# A minibinder against a viral CRAL-TRIO domain

The target is a CRAL-TRIO domain-containing protein from a viral metagenome. Its site is a largely helical, hydrophobic surface dotted with lysines.

Target sequence: MCDLCRVNPNTHSFEKITEQRGTHVFYTSFQHILDYSHFPSVRNHIELGLAPVTGKPWAWIIDCKYLESKHLIQLHFAVQMIKYLRREHTRFLQNIYILNGGLLVNVALKTLMPFVDRTFYKSIIMIEGSRLDILMRLEGLGWSLKESEPIMNRLLSEYK

The starting binder, 83 residues long, faces it with helix 1 and strands 3 and 4.

Starting sequence: MKDPFVIEVYLYDKKTGKKKRKEFRNDEPDLDDIAKALRKVFAFIEEFKRSNGDDDGRRKARVRVRRRRKGGELIRTIEIYID

Backbone model:
């Protein structure tokens, strides 16, 4: 656990939630996160969370259900994150699943495409809808029920 | 050098029949410049939604993005249809 999360557990969100065919899957929610303005602290938290799986494939589920318009002022953070993730994609990051990104995330990703690697862009999977829609899409992508069950349980907790 | 990058935004509200268009130009963009332009694009979209009574964001939107090159410029045309 990073030092900032020791003081306030709502500082960052990045935790291992499941495995899918040997890929370690991590989950992030914006529901309770108070601070998106400081990229180095977020990177440090992610790196601490990834330390036990160093050198192994991983994936990231980013649940944008509670991403609010106030987060739009953090676009320089998003740029730094994209640059970081592009580097990590060439190493061990397999996929990024964006849940319920909506209009603005869709616009952002499609506009930024000329400035990112095509292979990296193709690794980003956008899923819209209810808990059931998300789980059906994961099944269509080859996820078993056992692999998806921790995600289902987390979405029951996050989505009301 | 790097090519100019132009974002064209077309907004269509199917419920009200209202539409708006705006263009955002970046002469020598890096990723940070495009992010600044995106902030302006987001503000433009949100103002349009607010002026059409979609304050809570419940109305669904369909997005189409086209890419083309014209006169040495890279163009992204974003069409947003608000149902």
């Amino acid at each position: 656990m990073c030092d900032l999360c020791r003081v306030n557990p709502n500082t960052h969100s990045f935790e291992k939630i499941t495995e899918q065919r040997g890929t370690h899957v991590f989950y992030t929610s914006f529901q309770h996160i108070l601070d998106y303005s400081h990229f180095p602290s977020v990177r440090n938290h992610i790196e601490l969370g990834l330390a036990p799986v160093t050198g192994k494939p991983w994936a990231w589920i980013i649940d944008c259900k509670y991403l609010e318009s106030k987060h739009l002022i953090q676009l320089h953070f998003a740029v730094q994150m994209i640059k970081y993730l592009r580097r990590e994609h060439t190493r061990f990051l397999q996929n990024i699943y964006i849940l319920n990104g909506g209009l603005l995330v869709n616009v952002a990703l499609k506009t930024l495409m000329p400035f990112v690697d095509r292979t990296f862009y193709k690794s980003i999977i956008m899923i819209e809808g209810s808990r059931l829609d998300i789980l059906m899409r994961l099944e269509g992508l080859g996820w078993s029920l056992k692999e998806s069950e921790p995600i289902m349980n987390r979405l029951l907790s996050e989505y009301k | 050098m790097k090519d100019p990058f132009v974002i064209e935004v077309y907004l269509y509200d199917k419920k009200t029949g209202k539409k708006k268009r705006k263009e955002f130009r970046n002469d020598e963009p890096d990723l940070d410049d495009i992010a600044k332009a995106l902030r302006k694009v987001f503000a433009f979209i949100e103002e349009f939604k607010r002026s059409n009574g979609d304050d809570d964001g419940r109305r669904k939107a369909r997005v189409r993005v086209r890419r083309r090159r014209k006169g040495g410029e890279l163009i992204r045309t974003i069409e947003i249809y608000i149902d």

All structures and effects here are computed by prediction, not measured. Each variant is built on and compared with the reference, the best design up to that point.

## Helix 1 and its surroundings

Once R39E and F42L are made, the predicted interaction is undermined. Binder position 39 still lies against target L75, but the smaller leucine at 42 loses target A108 while keeping L75, L104 and V107. Thinner packing may contribute, though the two swaps cannot be separated.

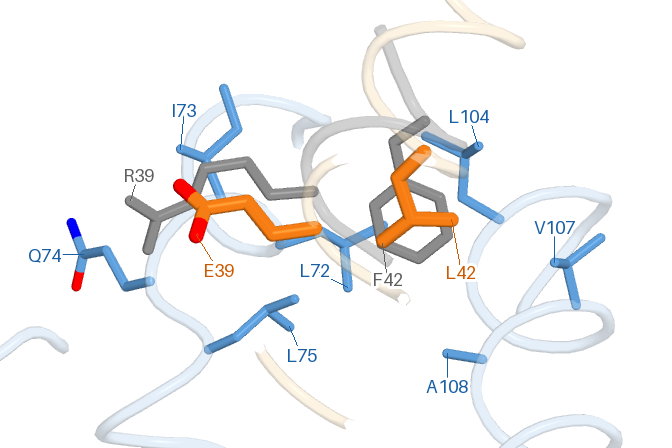
F42L and R39E near target L75, L104, V107 and A108, with old side chains gray, new ones orange and target residues blue. Dashes in these pictures mark polar contacts in a single prediction; the text counts only contacts that most of the models share.

When R39V and R67V are introduced, the modelled complex is weaker. Valine keeps arginine's contact with target L75, and V67 on strand 3 only grazes target T111. Elsewhere, binder L31 loses target L112 and the strand contacts shuffle, leaving no clear cause.

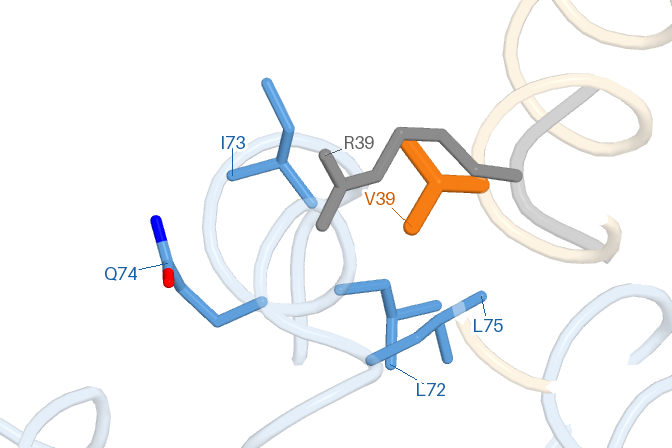
R39V beside target I73 and L75.

The P29K, R39T variant is predicted to show weaker binding than the reference. Originally, the binder's loop proline rests on target F115 and its arginine on L75. The new complex is too uncertain to read contacts from, and the starting design stays.

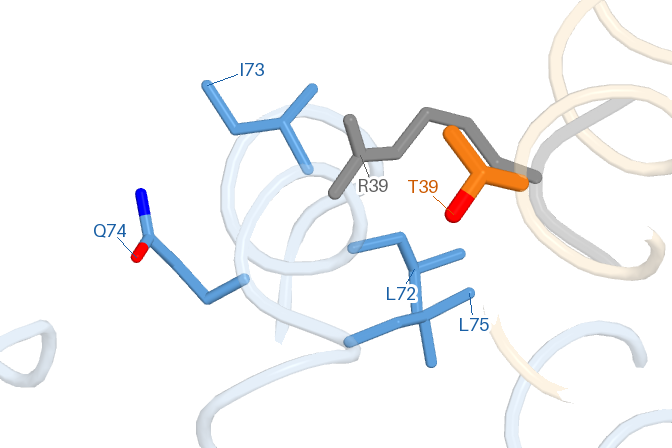
R39T beside target I73 and L75.

## The strands and the flanks of helix 1

If the binder undergoes A43R and R76I, its complex is predicted to form far more readily. Helix position 43 has no lasting contact before or after. On strand 4, R76 lies against target P114, whereas I76 meets F115, a natural partner for a branched hydrocarbon. Binder R67 now hydrogen-bonds to the backbone of target K110 and T111, and binder E46 reaches target L104. The strand swap looks the likelier cause, but both are carried into the new reference.

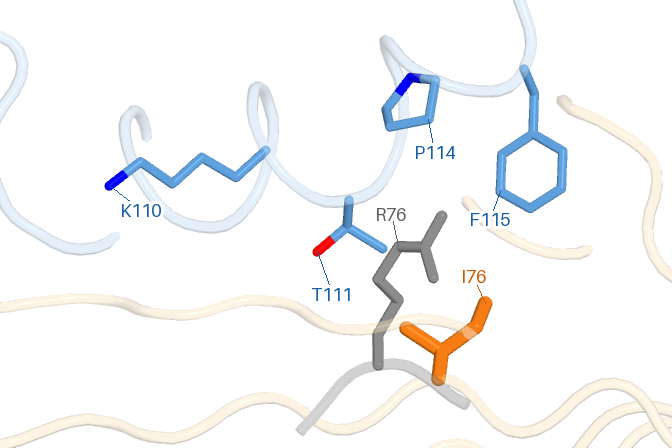
R76I near target P114 and F115.

What P29S and R39E do to predicted binding is strengthen it. Serine gives up proline's faint touch on target F115. In this reference, binder R39 hydrogen-bonds to the backbone of target I73; glutamate instead lies along I73 and L75 and bonds to the L75 backbone, presumably accepting from its amide. Both swaps are kept. R39E earlier belonged to a losing pair, so its partner swap or its background evidently matters.

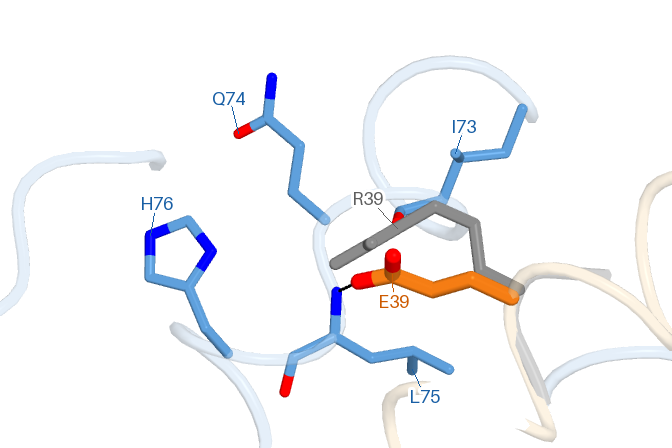
R39E with target I73, Q74 and L75.

If A35G and R67W are applied, computed binding goes down. Glycine in helix 1 loses alanine's slight contact with target L112 and may loosen the helix. Tryptophan covers target T111 and P114 but lacks arginine's hydrogen bond to the K110 backbone, and binder I76 slips off target F115.

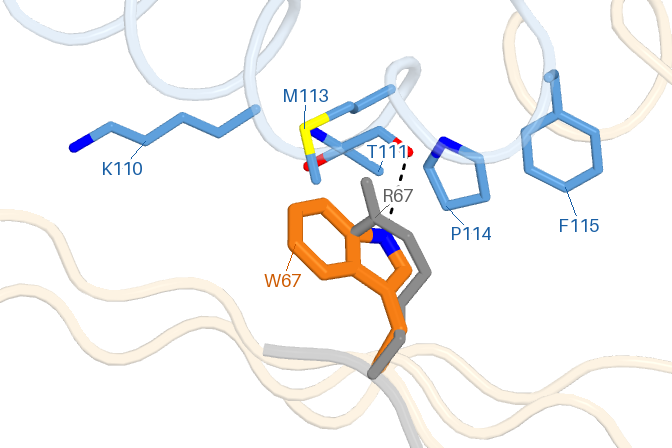
R67W near target K110, T111 and P114.

## The ends of helix 1 and the adjoining sheet

Once L31M and I76H are made, the predicted interaction is severely undermined. Binder L31, early in the helix, nestles among target V79, K83, L112 and V116; methionine trades V116 for I82. The more polar H76 leaves target F115 and bonds to the K110 backbone, while binder V63 loses its own backbone bond to K110. The new bond seems poor compensation for these losses.

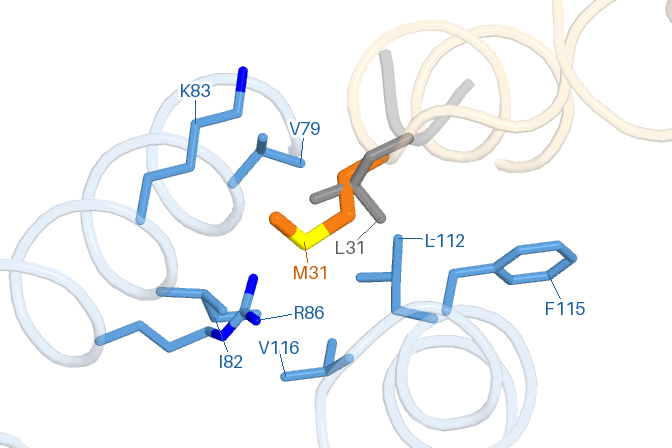
L31M among target V79, I82, K83, L112 and V116.

When M1V and L31Y are introduced, the modelled complex is weaker. Binder position 1 stays clear of the target, and tyrosine keeps all of leucine's partners. The contacts do not explain the drop, though a bulky ring may fit less comfortably here.

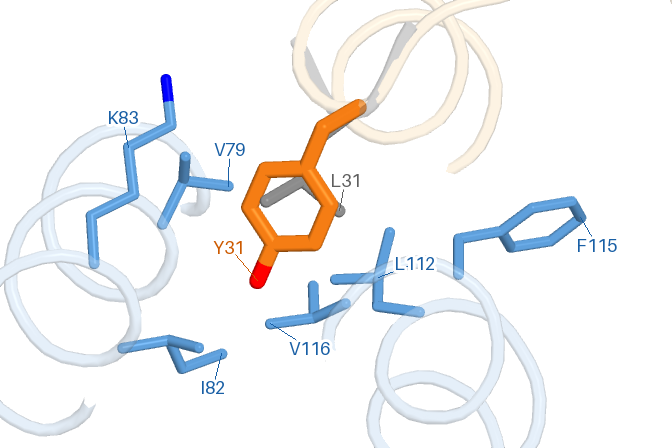
L31Y among target V79, K83, L112 and V116.

The I45R, E46R variant is expected to bind less well than the reference. Late in the helix, R45 keeps isoleucine's contact with target L104 and adds L103, while position 46 shifts from brushing L104 to brushing I73. Binder F42 loses target A108, and V63 loses its backbone bond to target K110. Positive charge beside these leucines may be costly.

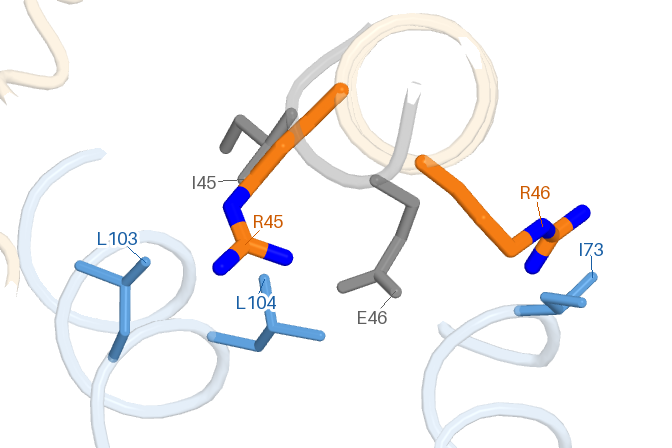
I45R and E46R near target I73, L103 and L104.

If the binder undergoes L31K and A35F, its complex is predicted to form far less readily. Lysine abandons leucine's whole cluster, plausibly because its charge suits neither the hydrophobic residues nor target K83. Phenylalanine presses on target H76, V79 and L112, where alanine made only light contacts. Binder D32 loses its salt bridge to target K83, and E39 lets go of target L75, suggesting a displaced helix.

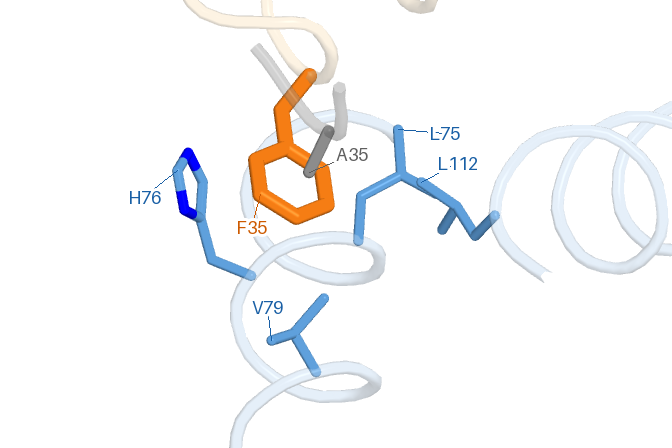
A35F against target H76, V79 and L112.

## The rim of the interface

What E46K and L74D do to predicted binding is leave it about as is. Binder position 46 exchanges a glancing contact with target L104 for one with S69. On strand 4, aspartate only skims target F115, which leucine lay against. Both positions appear tolerant, and the reference stands.

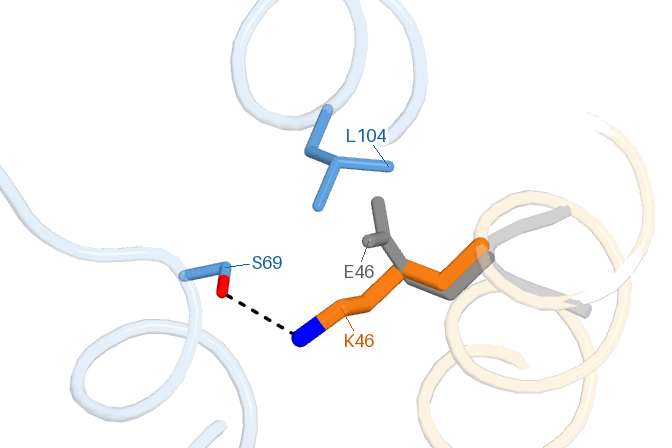
E46K near target S69 and L104.

If E46A and V65Y are applied, computed binding stays roughly flat. Alanine drops the faint contact with target L104. On strand 3, tyrosine keeps valine's contact with target K110 and adds hydrogen bonds to that residue's backbone and to T111. Binder I45, A61 and V63 each lose a contact, perhaps offsetting the gain. Neither swap is kept.

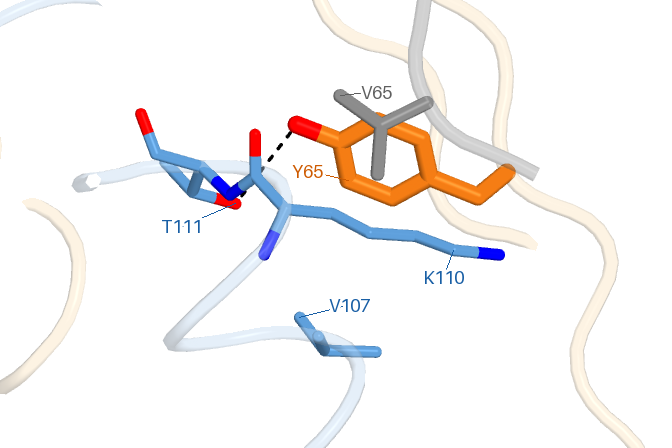
V65Y near target V107, K110 and T111.

## The target-facing side of helix 1

Once E39L and F42L are made, the predicted interaction is undermined. L39 still touches target I73 and L75, but its side chain cannot hydrogen-bond to the L75 backbone. L42 retains target L104 and V107 while losing phenylalanine's reach to L72, L75 and A108. Binder L38 also leaves target L75.

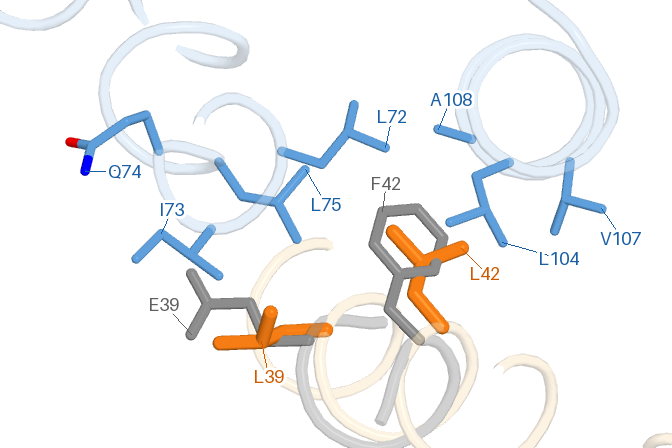
F42L and E39L near target I73, L75, L104 and V107.

When N26G and F42L are introduced, the modelled complex is tighter, and this variant becomes the reference. Position 26, on strand 2, has no lasting target contact either way. L42 gives up target L72 and A108 but keeps L75 and gains I73, while binder I45 gains target L103 and V107. With E39 still present, leucine may let the helix settle closer. Yet F42L also appears in two losing pairs, and an indirect effect of the glycine remains possible.

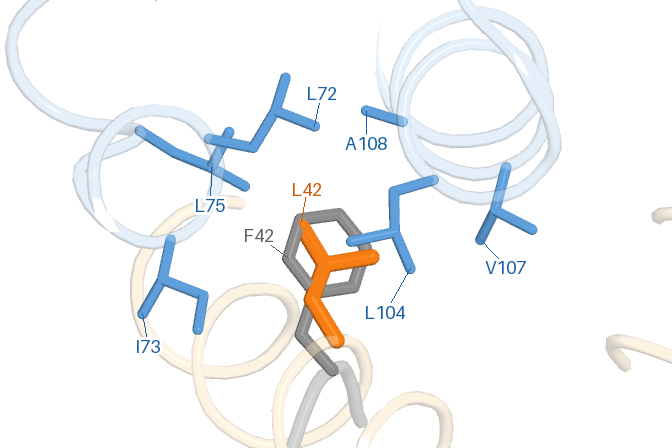
F42L among target I73, L75, L104 and V107.

The D32N, R43K variant is predicted to bind on par with the reference. Neutral asparagine reduces the salt bridge with target K83 to light contact with V79 and K83. Lysine rests on target I73, as binder R43 now does. The salt bridge therefore seems dispensable, but neither swap is adopted.

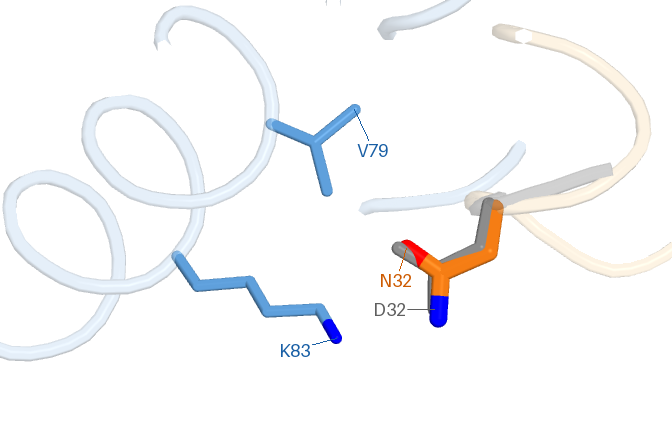
D32N beside target V79 and K83.

## What the target wants

The best design carries N26G, P29S, R39E, F42L, A43R and R76I. Its modelled interface is confident, and its predicted binding is far stronger than at the start.

Final sequence: MKDPFVIEVYLYDKKTGKKKRKEFRGDESDLDDIAKALEKVLRFIEEFKRSNGDDDGRRKARVRVRRRRKGGELIITIEIYID

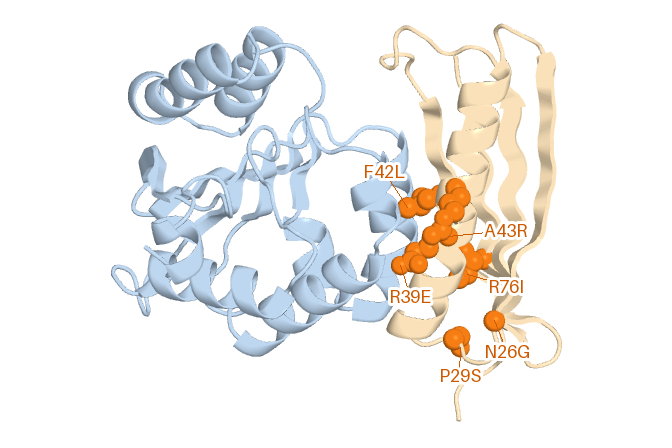
The final complex, with the target pale blue, the binder pale orange and side chains that differ from the start as orange spheres.

The predictions favor a hydrophobic stripe along binder helix 1: L31 against target V79, L112 and V116, I34 and L38 against L112, and L42 and I45 against L104 and V107. Beside it, they favor a hydrogen-bond acceptor at binder 39, here glutamate, for the target L75 backbone. On the binder's strands, they favor V63 bonded through its backbone to target K110, arginine at 67 near target P114, and an aliphatic residue at 76 against target F115. Binder positions 32, 43, 46, 65 and 74 appear more permissive.

Since every swap came paired, the warnings are inferences. The predictions argue against replacing binder L31, putting glycine or a large ring at 35, placing charge at 45, exchanging R67 for a hydrophobic residue, or using a polar side chain at 76.